The surface we are looking at is a set of strands edged by loops, with aromatic and methionine side chains lying among polar and acidic ones. It belongs to our target, a TonB C-terminal domain-containing protein from Bacteroidota, and a helical minibinder of 66 residues covers it. Every structure and binding outcome you will meet is a computed prediction, with no assay behind it.

Here is the target, which may be one domain of the protein: MMITLLKLGLKTKRNFLFSQIQRQTKRLIMLSLIMFLPSGLFAQTEPEFIQNWTPLEEAAFHFDVMYAVVKCNPVAKPVVLMNAFNEGGAHAKVGFKLAISDASGNKADVEIPLFSTKLGDMFIASCNSDDHAYLRFPVPAGIEAATMKIAITYTTGS

And here is the starting binder: GRKEDYELIKKLLDGLKKRGFTVKELGLIFRAFIIHPEFAEEIKNADLSDLSSEEFIEIVRERLAQ

Modelled complex:
């Protein structure tokens, strides 16, 4: 029945999902706090997700790469946000060639230029920070944001 | 929760590096925190002292399967 989340909440329960039911007390307390906290305390503009985080295949290159398509505020044009984790890439610099297509057959290419990396590095683009801004870019003109897909090819440097 | 609290994700992964996870396992944990940001909040508040790294990775794999 249960996810092993129960092990996370209870020290004395053993390897059980213990009882999603039993964890209700701790979850109810946390849910109560969460319900109070989000109800207006976060007056910041949050991105509208047009597409949620979607992993890209990376089996041959040892990077875990994902993208999302968002509007950073209600009047902004859609952008692509990317993140990446270096799982064992042997190269000191990597970049991405992104072949973008949509359900109507429109196509575009975007290149992420080479950036420095080492084993275990994480790279996260966001709406509200210039950190890794090279991993944030507008949805290309003519591409449907809601149906776009990305095919990735890696580039390398030293 | 906050969908873009990447500082929490970074802090959690830095702490988890001390528990002997492989880099591939850390990548799975990273993916789980990105796709399921509520999972990062759950881990922030959890007592992990009784979990082995193998047990924790199974929890991560189960969350990724959802």
């Amino acid at each position: 029945m249960m996810i092993t989340l129960l092990k996370l909440g209870l020290k004395t329960k053993r390897n059980f999902l213990f009882s999603q039911i039993q964890r209700q007390t701790k979850r109810l307390i946390m849910l109560s706090l969460i319900m109070f906290l989000p109800s207006g305390l976060f007056a910041q503009t949050e991105p509208e997700f047009i597409q949620n985080w979607t992993p890209l295949e990376e089996a041959a290159f040892h990077f875990d790469v994902m993208y999302a398509v968002v509007k950073c505020n209600p009047v902004a044009k859609p952008v692509v946000l990317m993140n990446a984790f270096n799982e064992g890439g042997a190269h000191a610099k990597v970049g991405f060639k992104l072949a973008i297509s949509d359900a109507s057959g429109n196509k575009a290419d975007v290149e992420i230029p080479l950036f420095s990396t080492k084993l275990g590095d994480m790279f996260i683009a966001s709406c509200n920070s210039d950190d890794h801004a090279y991993l944030r870019f507008p949805v290309p003109a003519g591409i449907e944001a809601a149906t776009m897909k990305i095919a990735i090819t890696y580039t390398t440097g030293s | 929760g906050r969908k873009e609290d990447y500082e929490l994700i970074k802090k959690l992964l830095d702490g988890l590096k001390k528990r002997g996870f492989t880099v591939k396992e850390l990548g799975l944990i990273f993916r789980a925190f990105i796709i399921h940001p509520e999972f990062a909040e759950e881990i922030k508040n959890a007592d992990l002292s009784d979990l082995s790294s193998e047990e924790f990775i199974e929890i991560v794999r189960e969350r990724l399967a959802q």

The binder's first helix lies against target M122 and I124. Its second helix runs across target M66, N83 and F85, reaching W53 at one end and E87 and L119 at the other. A script chooses the replacements, and we compare each design with the baseline, meaning the best design so far.

We begin with E4→V and A46→M together. Per the model, binding moves downward. Binder E4, in the loop before the first helix, rests against target S126, whereas valine only grazes target W53, and the binder shifts. Binder position 46, also in a loop, has no lasting contact either way. We cannot divide the blame, and the starting design remains the baseline.

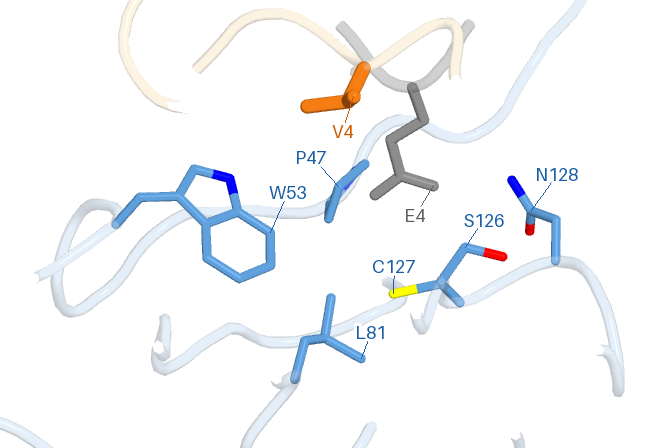
E4→V near target W53 and S126, with the old side chain gray, the new one orange and target residues blue. These views use one predicted model apiece and draw its polar contacts as dashes; some don't hold up in repeat predictions, and the text doesn't count them.

Now E4→L alone. This replacement decreases the binder's predicted affinity. Leucine trades target S126 for W53, and as the binder resettles, its R2 picks up target F49 and N52 while its K3 meets target E46. Those gains do not explain the loss, a reminder that new contacts need not mean a better design. We keep glutamate.

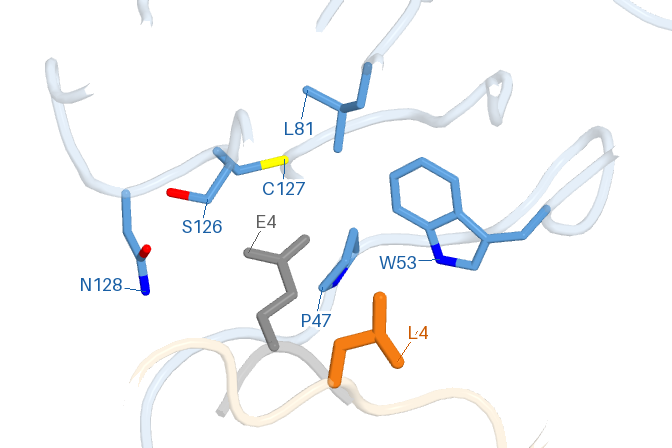
E4→L with target P47, W53 and S126.

Taken on its own, E62→S appears about binding-neutral in the prediction. The position is in the binder's fourth helix, and neither side chain holds on to the target, which probably explains the indifference. The baseline stands.

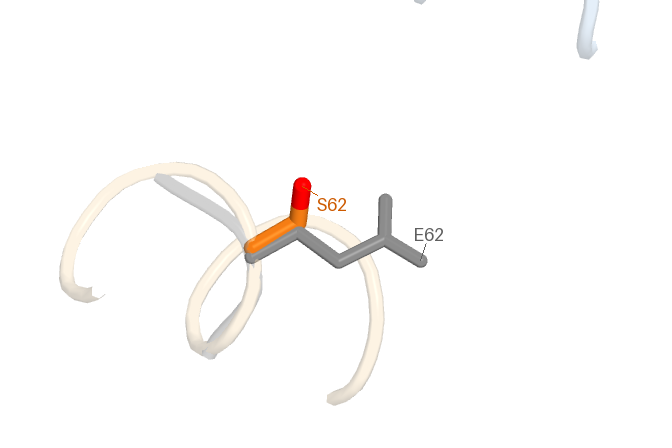
E62→S, with the old binder laid onto the new pose and no target residue close enough to draw.

Next, I35→L is likely, by the model, to be beneficial for binding. In the binder's second helix, isoleucine touches target M66; leucine keeps that contact and adds target W53. The two side chains are the same size, but leucine branches farther from the backbone, which may help it reach the tryptophan ring. This becomes our baseline.

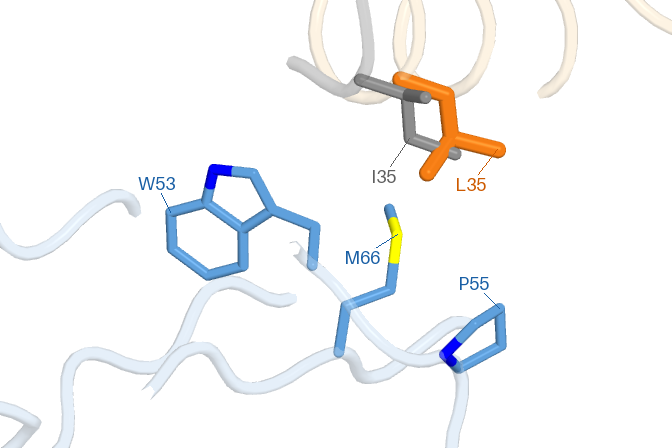
I35→L with target W53, P55 and M66.

Here's what F30→L does to this binder: it sharply lowers predicted affinity. The phenylalanine sits in the second helix at the center of the interface, spread over target M66, N83, A84, F85, M122 and I124. Leucine retains only F85 and M122, and binder I34 loses target N83 as well. Apparently leucine gives up much of the ring's coverage and offers nothing in exchange, so we leave it behind.

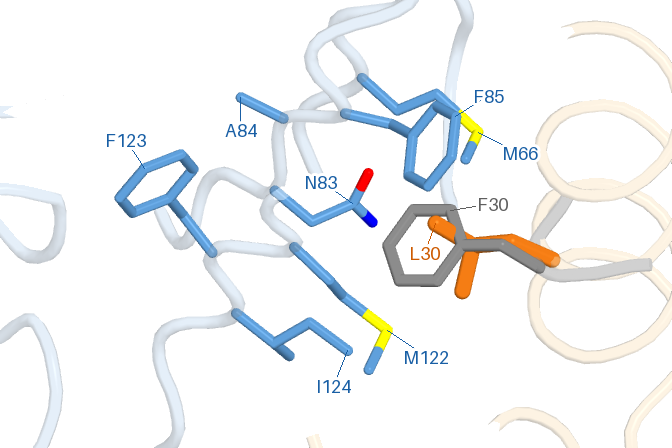
F30→L with target M66, N83, F85, M122 and I124.

What the pair Y6→L and F30→V does to modelled binding is weaken it greatly. Before, Y6 in the binder's first helix lies on target I124 and S126, and F30 covers the central patch. Afterward the model cannot place the binder reliably, so we have no new contacts to read. Either replacement could be responsible, and neither is kept.

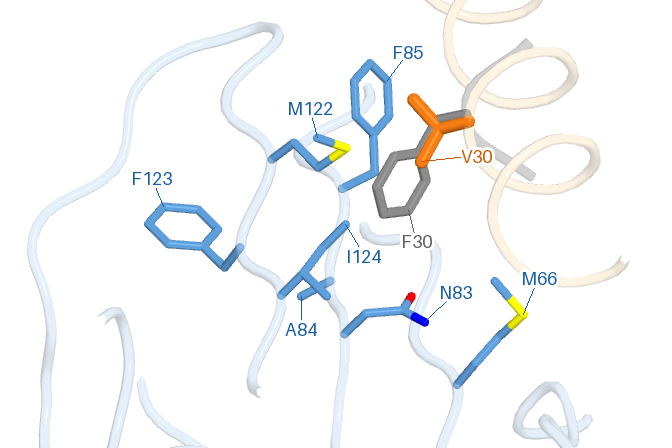
F30→V with target N83, F85, M122 and I124.

With F30→M, the model has binding moving downward. Methionine holds target N83, F85, M122 and I124 but lets go of M66 and A84, and binder I34 again slips off target N83. Its long, flexible chain preserves more of the ring's coverage than leucine does, which may be why this loss is milder. The baseline is unchanged.

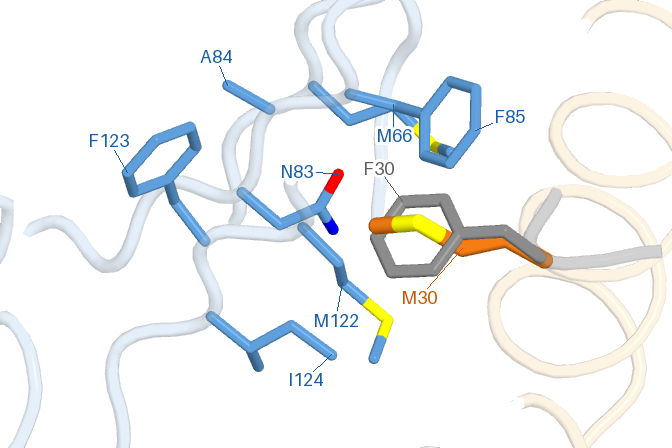
F30→M with target M66, N83, A84, F85, M122 and I124.

Within the binder, E58→M does little to alter predicted affinity. We are back in the fourth helix, where neither glutamate nor methionine makes a sustained contact with the target. A hydrophobic side chain seems to earn nothing without a partner, and we do not carry it forward.

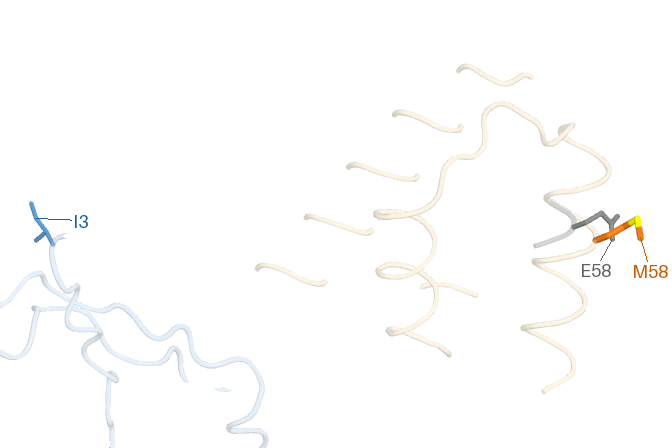
E58→M with target I3.

Taken alone, L26→F appears to disfavor binding strongly in the model. This second-helix leucine only brushes target F85. Phenylalanine settles against it, but the binder moves, and binder K10 loses target M122. Perhaps the larger ring gains its local contact at the expense of the overall fit. Leucine stays.

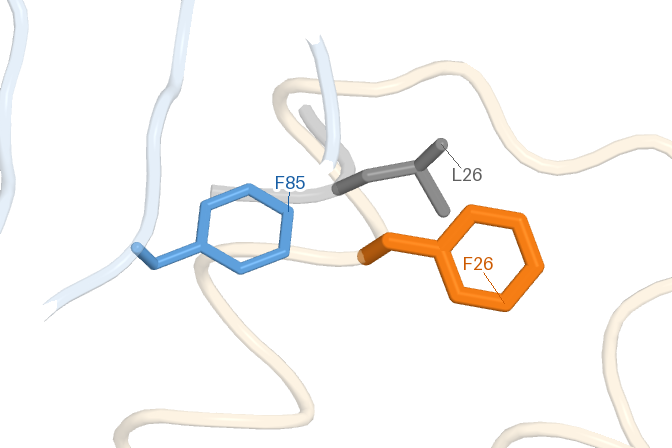
L26→F with target F85.

I59→A is likely neutral for binding, the prediction says. This is another fourth-helix position with no persistent target contact before or after. The binder shifts here, as it does in the other neutral designs, so movement alone tells us little. We stay with the baseline.

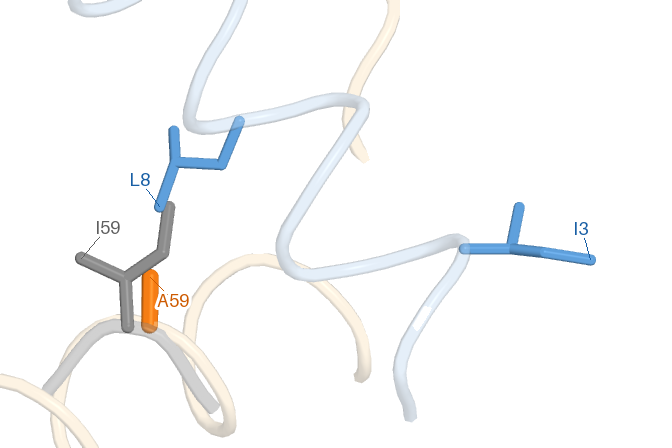
I59→A with target I3 and L8.

Here's what E4→F and V23→I do together: they raise predicted affinity. In the current baseline, binder E4 has no stable partner, while phenylalanine nestles against target F49, W53 and I124. In the second helix, I23 touches the same target residues as valine, namely F85, E87 and L119. Binder Y6 gains target S129 and a hydrogen bond to D131, although binder K10 leaves target M122 and binder R31 leaves target P55.

It is tempting to credit a ring that spans target aromatics better than valine or leucine can at position 4, but no design separates these two replacements. Both enter the baseline.

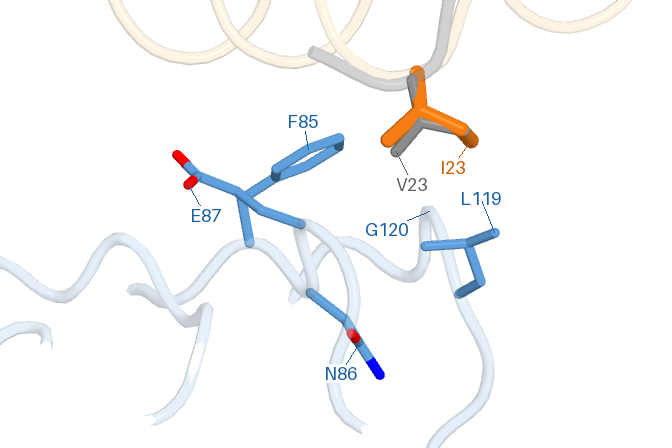
V23→I with target F85, E87 and L119.

What L13→K does to predicted binding is weaken it severely. Both side chains, projecting from the binder's first helix, touch target M122. But binder K17 and L26 lose that methionine and binder F30 loses target A84. New contacts, from binder I9 to target I124 and a salt bridge from binder K10 to target D131, fail to compensate. A charge probably sits badly in this nonpolar cluster, and we retain leucine.

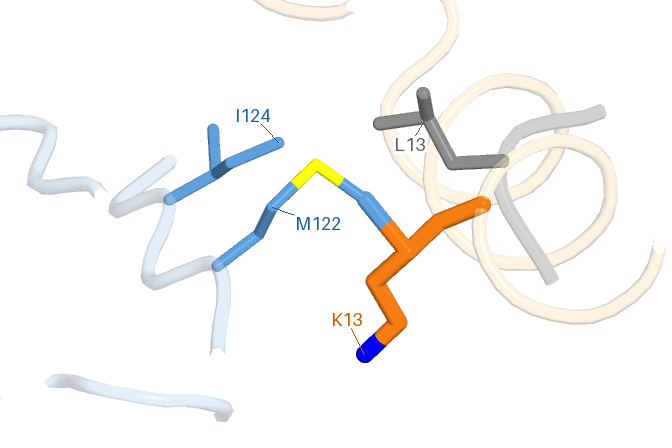
L13→K with target M122 and I124.

Per the model, binding after L26→Q moves downward. By now binder L26 rests on both target F85 and M122, and glutamine keeps only F85. Binder K10 pairs with target D131 and binder K17 hydrogen-bonds to the backbone of target G120, while binder Y6 loses its packing on D131. Recalling the phenylalanine result, I infer that this position suits a medium-sized nonpolar side chain. The baseline holds.

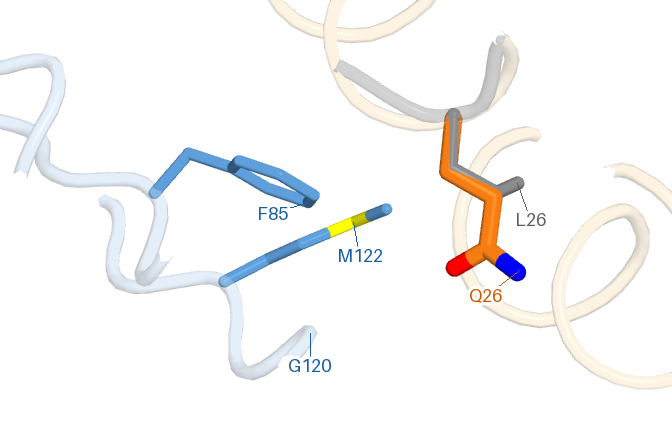
L26→Q with target F85, G120 and M122, the old binder laid onto the new pose.

The replacement F30→N increases the binder's predicted affinity. Asparagine gives up the ring's contacts with target A84 and I124, keeps F85 and M122, and forms a hydrogen bond to target N83. Around it, binder F4 gains target S126, binder L35 gains target P55, and binder K10 forms a salt bridge with target D131.

Why should asparagine help where leucine and methionine hurt? Plausibly because its amide answers the amide of target N83, something no nonpolar side chain can do. Those earlier designs had a different baseline, though, so the comparison is imperfect. We carry N30 forward.

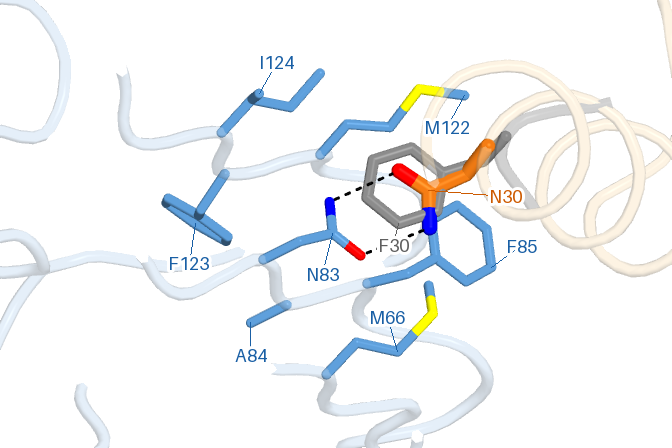
F30→N with target N83, F85, M122 and I124.

Taken together, K3→V and K17→W appear strongly unfavorable to modelled binding. Binder K3, in the opening loop, skims target E46, and valine skims target N128 instead. Binder K17, in the first helix, lightly touches target M122, and tryptophan finds no regular partner. The larger change is nearby: binder R2 and F4 both lose target F49, and F4 loses target S126. The loop seems to be dislodged, though we cannot say by which replacement. Both lysines stay.

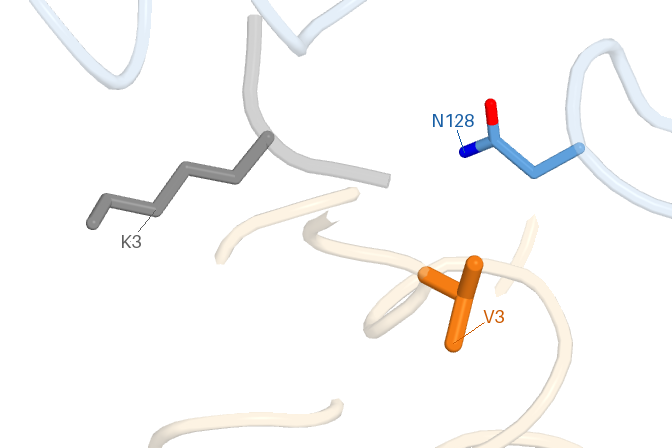
K3→V with target N128, the old binder laid onto the new pose.

R31→A is predicted to be highly detrimental to binding. The arginine, in the binder's second helix, forms a salt bridge with target D64. Alanine has neither the charge nor the reach and merely grazes target M66, while binder N30 loses target F85. The salt bridge probably helps hold this helix in position, and we keep it.

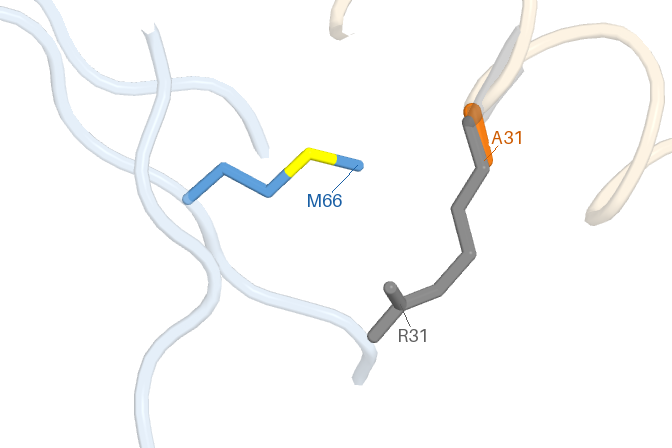
R31→A with target M66.

So the best design overall carries E4→F, V23→I, F30→N and I35→L. It is predicted to bind far better than the starting binder, and the model is confident about its interface.

Here is its sequence: GRKFDYELIKKLLDGLKKRGFTIKELGLINRAFILHPEFAEEIKNADLSDLSSEEFIEIVRERLAQ

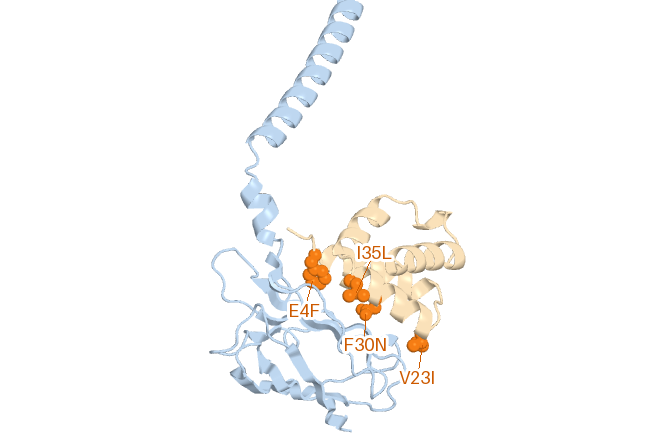
The whole final complex, with the target pale blue, the binder pale orange and the side chains that differ from the start as orange spheres.

What, then, does this target want from a binder? The predictions favor nonpolar packing with a few well-placed polar partners. In the second helix, that means leucine at binder position 26 against target F85 and M122, and I34 and L35 over target W53 and M66. Between them, they favor asparagine at 30 to hydrogen-bond with target N83, and arginine at 31 to pair with target D64. In the first helix, they favor leucine at 13 on target M122, and the best design has Y6 and K10 engaging target D131. Phenylalanine at binder position 4, against target F49, W53 and I124, and isoleucine at 23, against target F85, E87 and L119, are supported only as a pair.

The predictions argue against lysine at binder position 13, a bulky ring or a polar amide at 26, leucine or methionine at 30, and removing the arginine at 31. They also discourage leucine at 4 and exchanging the lysines at 3 and 17 together for valine and tryptophan. The replacements in the fourth helix make little computed difference; what this target seems to reward is side chains that match its strands and neighboring loops in shape and polarity.